# Fitting a helical minibinder to a Vibrio DUF4426 protein

The starting design was a helical minibinder of 83 residues, lying across the strands and neighbouring helices of a DUF4426 domain-containing protein from Vibrio. All structures described here were computed models, and all binding outcomes were predicted from them rather than measured.

Target sequence: MTLRIFTLLACLISPFSIAAQFQNIKDLEVHYSAFNAQFLTAEVARSYDIKRSGYNGVISISVLDRYQAGKPAIEAKVTGSAKNLLGSQRKLDFKPIKEGNAIYYIAQFPITNEELLRFTINIDGQLKGKGPINFQQTFYTQE

Starting binder sequence: MSVKELLEELKKLLAQPEVDWDKVKEVFKELEKEYEKDPKLTSNEEFEALMKRGKEWIELKFPIPALATINQLIKALKEIESQ

Computed backbone of the complex, before any changes:
Amino acid sequence: MTLRIFTLLACLISPFSIAAQFQNIKDLEVHYSAFNAQFLTAEVARSYDIKRSGYNGVISISVLDRYQAGKPAIEAKVTGSAKNLLGSQRKLDFKPIKEGNAIYYIAQFPITNEELLRFTINIDGQLKGKGPINFQQTFYTQE
Amino acid sequence: MSVKELLEELKKLLAQPEVDWDKVKEVFKELEKEYEKDPKLTSNEEFEALMKRGKEWIELKFPIPALATINQLIKALKEIESQ
Repeated sequence: MTLRIFTLLACLISPFSIAAQFQNIKDLEVHYSAFNAQFLTAEVARSYDIKRSGYNGVISISVLDRYQAGKPAIEAKVTGSAKNLLGSQRKLDFKPIKEGNAIYYIAQFPITNEELLRFTINIDGQLKGKGPINFQQTFYTQE
Repeated sequence: MSVKELLEELKKLLAQPEVDWDKVKEVFKELEKEYEKDPKLTSNEEFEALMKRGKEWIELKFPIPALATINQLIKALKEIESQ
């Protein structure tokens, strides 16, 4: 979802693909969410070693098996990077979170106000699928 | 309960070390009912999109993106109410 640059224009345009925050790779359904770290509570950010700053972004990746009932989360190798329009790149260091049957991957990255970042996330789900997902998002800093 | 109170309750539930997903779903259903009664919220495209996104994360049971979305809703509500 291309979010914040078009806030005023979005009032004149139907919501685009906000609910479609996943991409398929063979048997995998890969869900992603990226947001300003200040949208976490202090307690949750601390428990996951997330710097709760208005200048820090967080990306969450969830890898589901779309052919199994209930689309259970599975383990995968998740790597990636974020690149701005000037070509400046930052590597994403994903850390796994496993809680009961929930498995997902979190990375943090610096953000600059109104910066459009292009994400390339490489997923290795072994026999269930391997490949990249790509998406873009504009970030806004908070004080 | 008001929309604000329901969002604050969801924030607390989703921030727990072990999330009670049945209770979260119950409170979110009440949030949807109250949300639908308020034209200022239902006519706001950002709020509507965040409600849909939050529902998806809750159904998938991913607490970190769900919590972030609930807090985005709280911020959006404050902005709408300050207009």

Binder helix 4 ran from target C11, I18 and Q21 onto the strands, where binder W57 covered target H31, Y32 and S33. After a short loop, helix 5 set I64 among target L40, Y48, Y104 and I106, and L67 against target L40, T41 and V44. Binder N71, Q72 and K75 gathered around target F39, while K11 and A15 of helix 1 met target T41.

Each candidate was made from, and compared with, the best design so far, called the reference.

## 1. R53→D

Binder R53, in helix 4, lay against target I18 and Q21. Replacing it with aspartate was predicted to destabilize the complex greatly. D53 kept only the Q21 contact, and the binder shifted. The long arginine side chain may have helped to hold this particular starting arrangement.

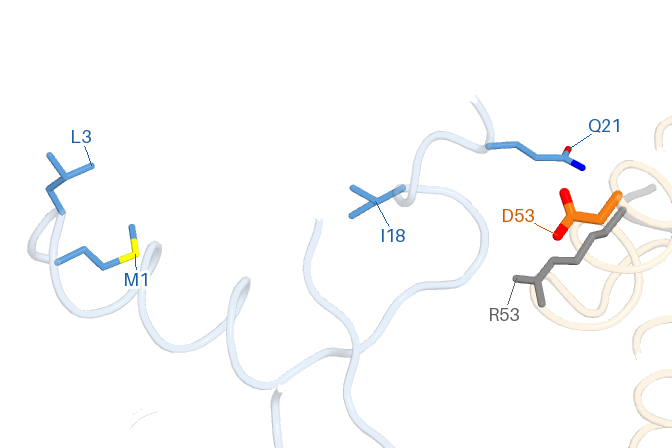
R53→D near target I18 and Q21, with the old side chain in gray, the new one in orange and target residues in blue. These views use one predicted model apiece and draw its polar contacts as dashes; a bond that most other predictions lack is treated as absent in the text.

## 2. L60→F

Further along helix 4, L60 touched the target strand residues H31 and L64. With phenylalanine there, predicted affinity rose, and the candidate became the reference. F60 kept steady contact with L64 alone. The broad ring may have suited that hydrophobic surface in this setting, although the contacts did not clearly explain the gain.

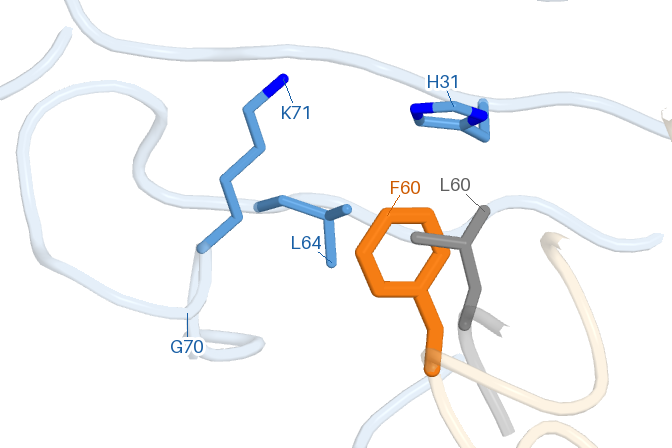
L60→F beside target H31 and L64.

## 3. A68→I

The methyl group of A68, in binder helix 5, rested against target F35. The isoleucine candidate was a far poorer predicted binder, and it could not be placed reliably on the target. A bulky, branched side chain probably did not fit where the helix approached the aromatic ring.

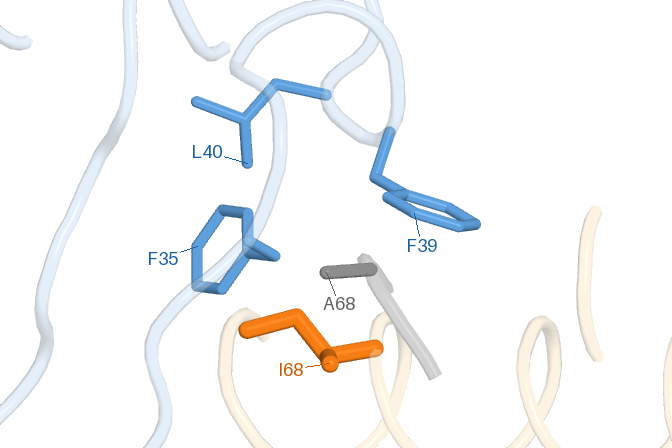
A68→I with target F35, F39 and L40.

## 4. A49→Q

A49, in helix 4, had touched target I18 at the start but had no lasting partner in the reference. Predicted affinity fell sharply with glutamine. Q49 reached target A19, while binder K11 lost target T41 and binder P65 lost target Y104. Accommodating the longer side chain may have disturbed distant parts of the interface.

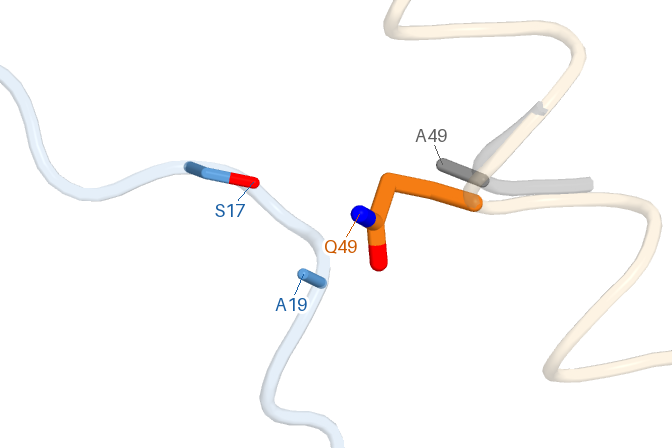
A49→Q near target S17 and A19.

## 5. A49→M + E56→I

Both edits lay in helix 4, where A49 had no steady partner and E56 only grazed target H31. Together they were predicted to destabilize the complex severely. M49 brushed target I18 and A19, and I56 settled against H31, but binder K11 and P65 again lost their contacts. The resemblance to candidate 4 suggested a cost of bulk at position 49, though neither edit was tested alone.

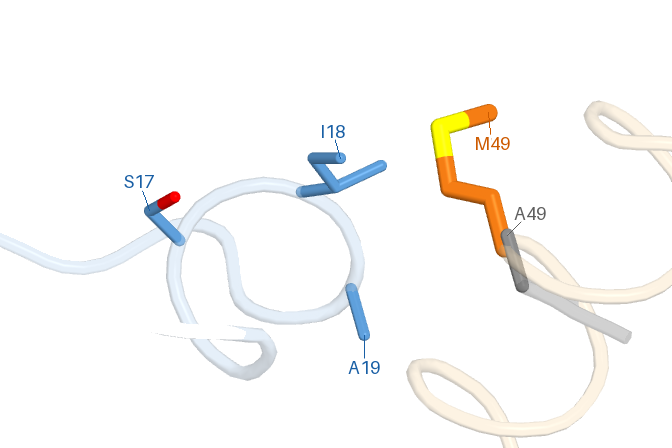
The A49→M edit near target S17, I18 and A19.

## 6. F60→Q

The ring of binder F60 leaned on target L64. Glutamine in its place made a much poorer predicted binder. Q60 made only glancing contact with target H31, S62, L64 and A102, and binder P65 parted from target Y104. A polar amide was probably a poor substitute for a hydrophobic group on this patch.

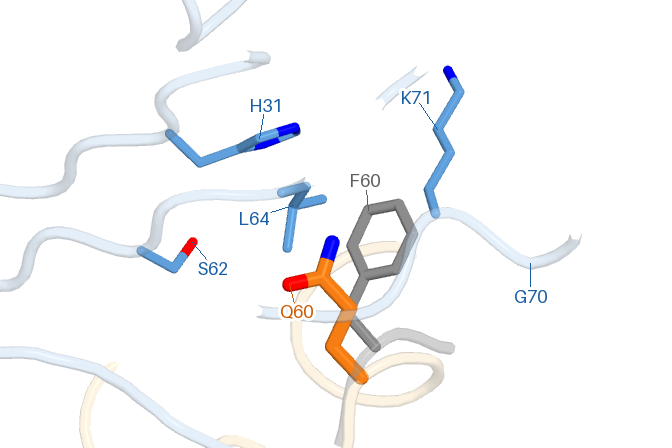
F60→Q with target H31, S62 and L64.

## 7. E56→R

This edit reversed the charge of binder E56, which lay at the fringe of target H31. Predicted affinity fell. R56 skimmed target A19, Q21 and H31, and binder P65 lost its contact with target Y104. The arginine apparently found no firm interaction to offset that loss.

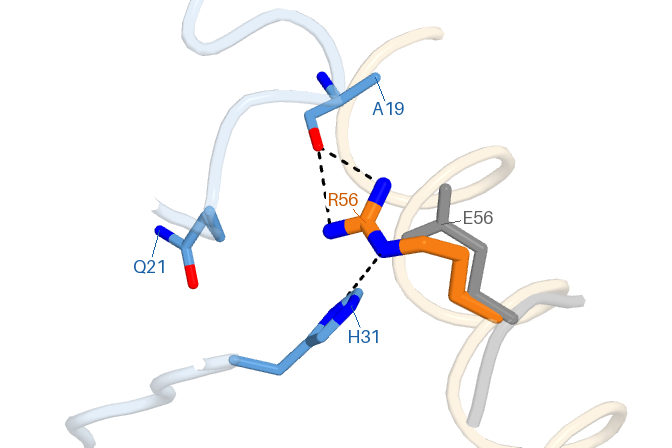
E56→R near target A19, Q21 and H31.

## 8. P63→A

P63 began binder helix 5, in light contact with target E99 and Y104. Alanine was predicted to stabilize the complex and was carried forward with F60. A63 touched the same residues just as lightly, but its neighbour I64 gained target I97. Removing the proline ring may have let the start of the helix settle more favorably.

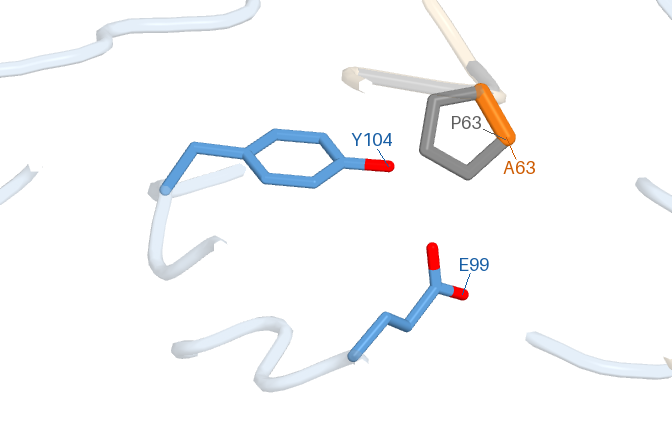
P63→A beside target E99 and Y104.

## 9. A15→S + F62→A

A15, in binder helix 1, touched target T41, while the loop residue F62 spread over target S62, L64, A73, A102 and Y104. The pair of edits gave a better predicted binder, which became the reference.

S15 kept the T41 contact and added a hydrogen bond to it. A62 touched only Y104, but the backbone of binder A63 now hydrogen-bonded to that tyrosine, and binder F60 gained target H31. The new hydroxyl, a closer approach of the trimmed loop, or both could have been responsible, since the edits were not separated.

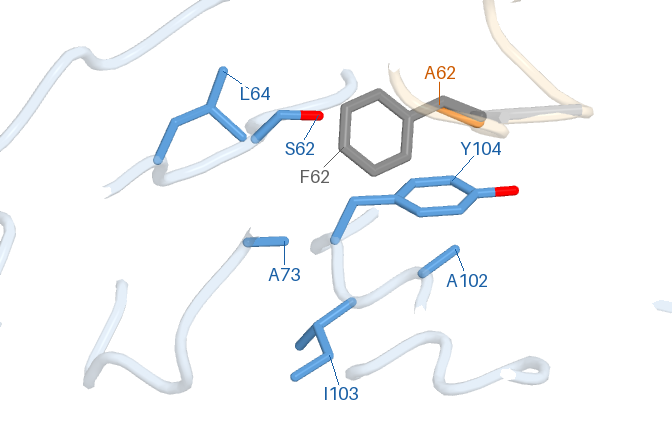
The F62→A edit among target S62, L64, A73, A102 and Y104.

## 10. E56→R

Binder E56 still only grazed target H31 when arginine was tried in the updated reference. Predicted affinity was essentially unchanged, and the edit was not kept. R56 hydrogen-bonded to the backbone of target A19, and binder I64 gained target I50. Binder R53 exchanged a hydrogen bond to the target backbone at Y32 for one at I18. Gains and losses may have balanced here, as they had not in candidate 7.

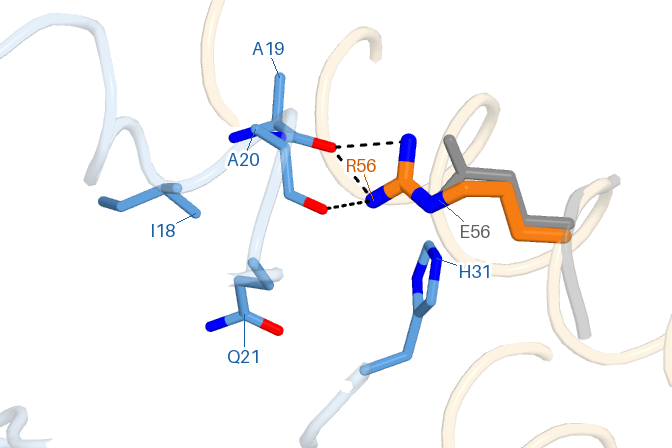
E56→R with target I18, A19, Q21 and H31.

## 11. K23→R

K23, in binder helix 2, had no regular contact with the target. Arginine was predicted neither to stabilize nor to destabilize the complex, so the reference stood. R23 also found no partner, consistent with a charge-preserving edit away from the interface.

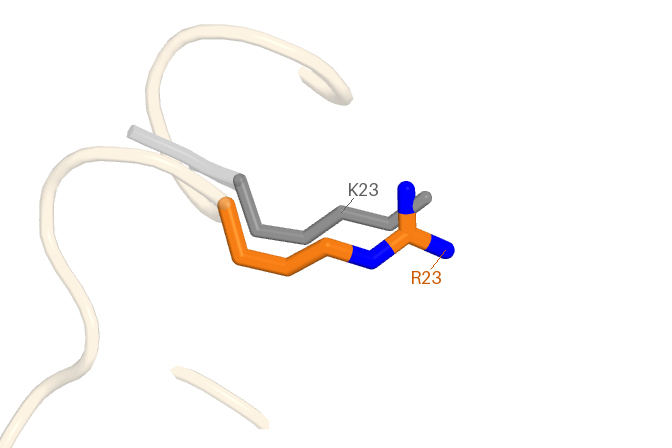
K23→R, with no target residue near enough to be drawn.

## 12. R53→F

Binder R53 now lay against target Q21 and hydrogen-bonded to target H31 and the backbones of Q21 and Y32. Phenylalanine caused a steep fall in predicted affinity. The binder adopted a different pose, with F53 against target F39. A rigid, nonpolar ring probably suited the original polar site badly, though lost hydrogen bonds alone need not have been the cause.

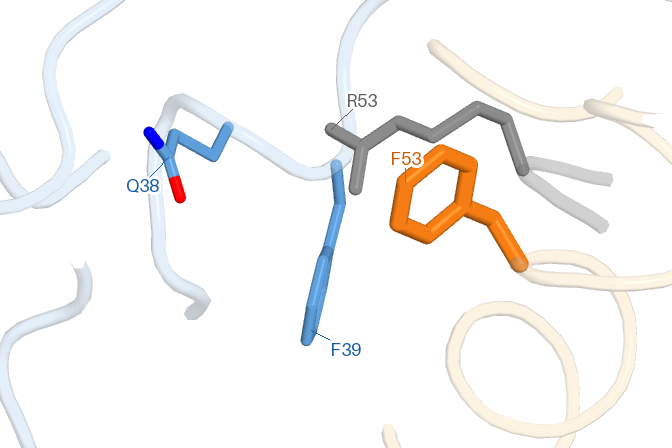
R53→F near target Q38 and F39, with the old binder laid onto the new pose.

## 13. F60→L

This edit restored the original leucine where binder F60 touched target H31 and L64. The candidate was about as good a predicted binder as the reference, which kept F60. L60 contacted only L64. The advantage of the ring in candidate 2 thus seemed to depend on its surroundings, with hydrophobic character the more general requirement.

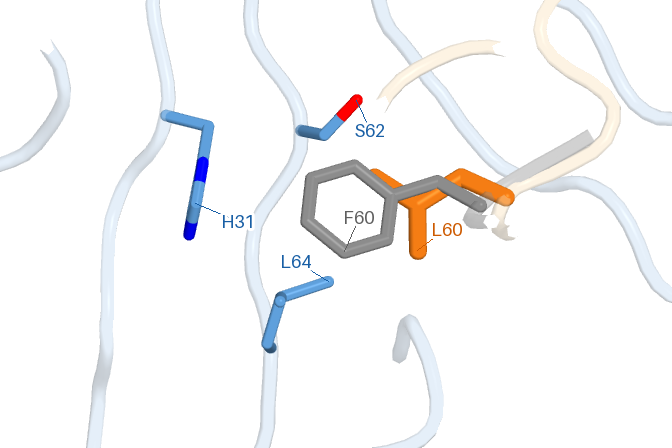
F60→L beside target H31, S62 and L64.

## 14. E45→H

E45, in binder helix 4, had met target C11 in the starting design but no longer held a steady contact. Histidine left predicted affinity about level and was not adopted. H45 was similarly unengaged, suggesting that this end of the helix contributed little.

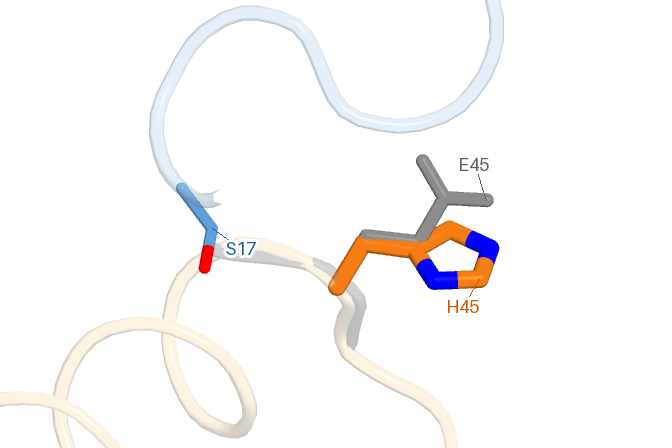
E45→H near target S17.

## 15. E45→D

Aspartate shortened the same unpartnered binder glutamate while preserving its charge. The predicted stability of the complex hardly moved, and E45 stayed. D45 brushed target F16, evidently too lightly to matter.

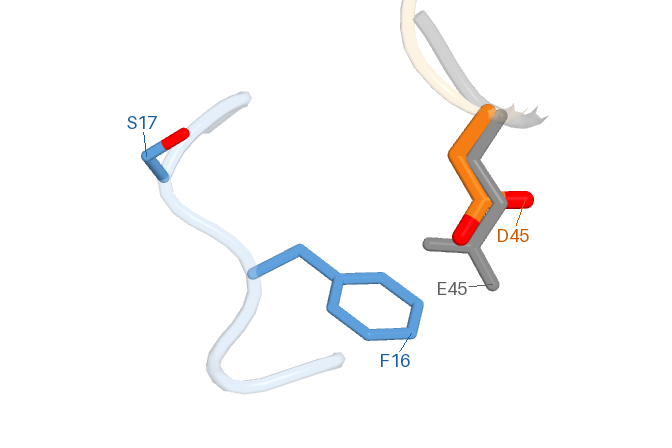
E45→D near target F16 and S17.

## 16. P65→M

P65, in binder helix 5, sat against target S60 and Y104. Methionine was predicted to destabilize the complex strongly. M65 kept both partners and added target F35, but the binder shifted, and its K11 and S15 lost hold of target T41, hydrogen bond included. The longer side chain probably acted as a wedge, gaining local contact at the expense of helix 1.

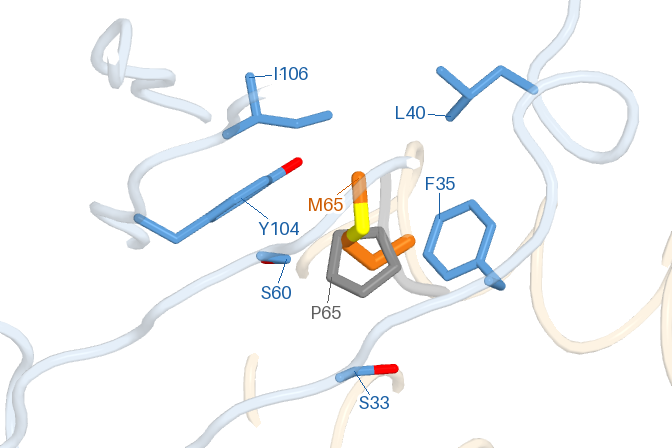
P65→M among target F35, S60 and Y104.

## 17. R53→D

Aspartate was tried again at binder R53, which in this reference hydrogen-bonded to target Q21, H31 and Y32. Predicted affinity remained about the same, and the reference was retained. D53 only skimmed Q21. Binder I64 gained target I50, while S15 lost its close packing with target T41. The contrast with candidate 1 suggested that the revised interface depended less on the arginine, despite its hydrogen bonds.

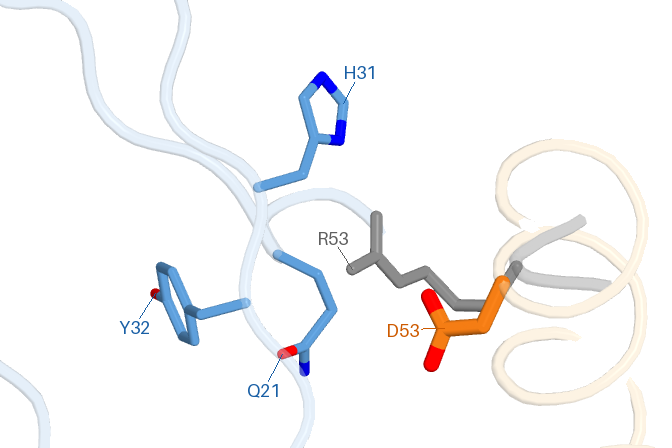
R53→D with target Q21, H31 and Y32.

## The resulting design

The best design overall was candidate 9, carrying A15→S + L60→F + F62→A + P63→A. It was a far better predicted binder than the starting design, and its interface was modelled with confidence.

Final binder sequence: MSVKELLEELKKLLSQPEVDWDKVKEVFKELEKEYEKDPKLTSNEEFEALMKRGKEWIEFKAAIPALATINQLIKALKEIESQ

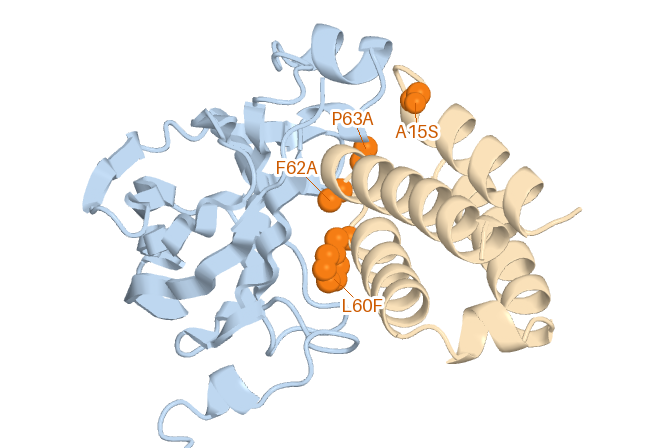
The final complex, with the target in pale blue, the binder in pale orange and side chains that differ from the start as orange spheres.

## What this target asked of a binder

The predictions favored a hydrophobic centre: binder W57 and F60 over the target strands around H31, with I64 and L67 against the patch formed by target L40, V44, Y48, Y104 and I106. Binder N71 hydrogen-bonded to the backbone of target F39, supported by Q72 and K75. Of these binder positions only 60 was varied, and it accepted phenylalanine or leucine but not glutamine.

Around that centre, the predictions favored compact side chains: alanine at binder positions 49, 63 and 68, proline at 65, and, as a pair, serine at 15 with alanine at 62. In this arrangement the binder backbone at 63 and 64 hydrogen-bonded to target Y104, and S15 to target T41.

The edits to avoid, by these predictions, were added bulk at binder positions 49, 65 and 68, and phenylalanine at 53, where arginine was the safest choice. Edits at 23, 45 and 56 offered no gain. A new local contact was generally worth less than preserving the fit of the whole binder.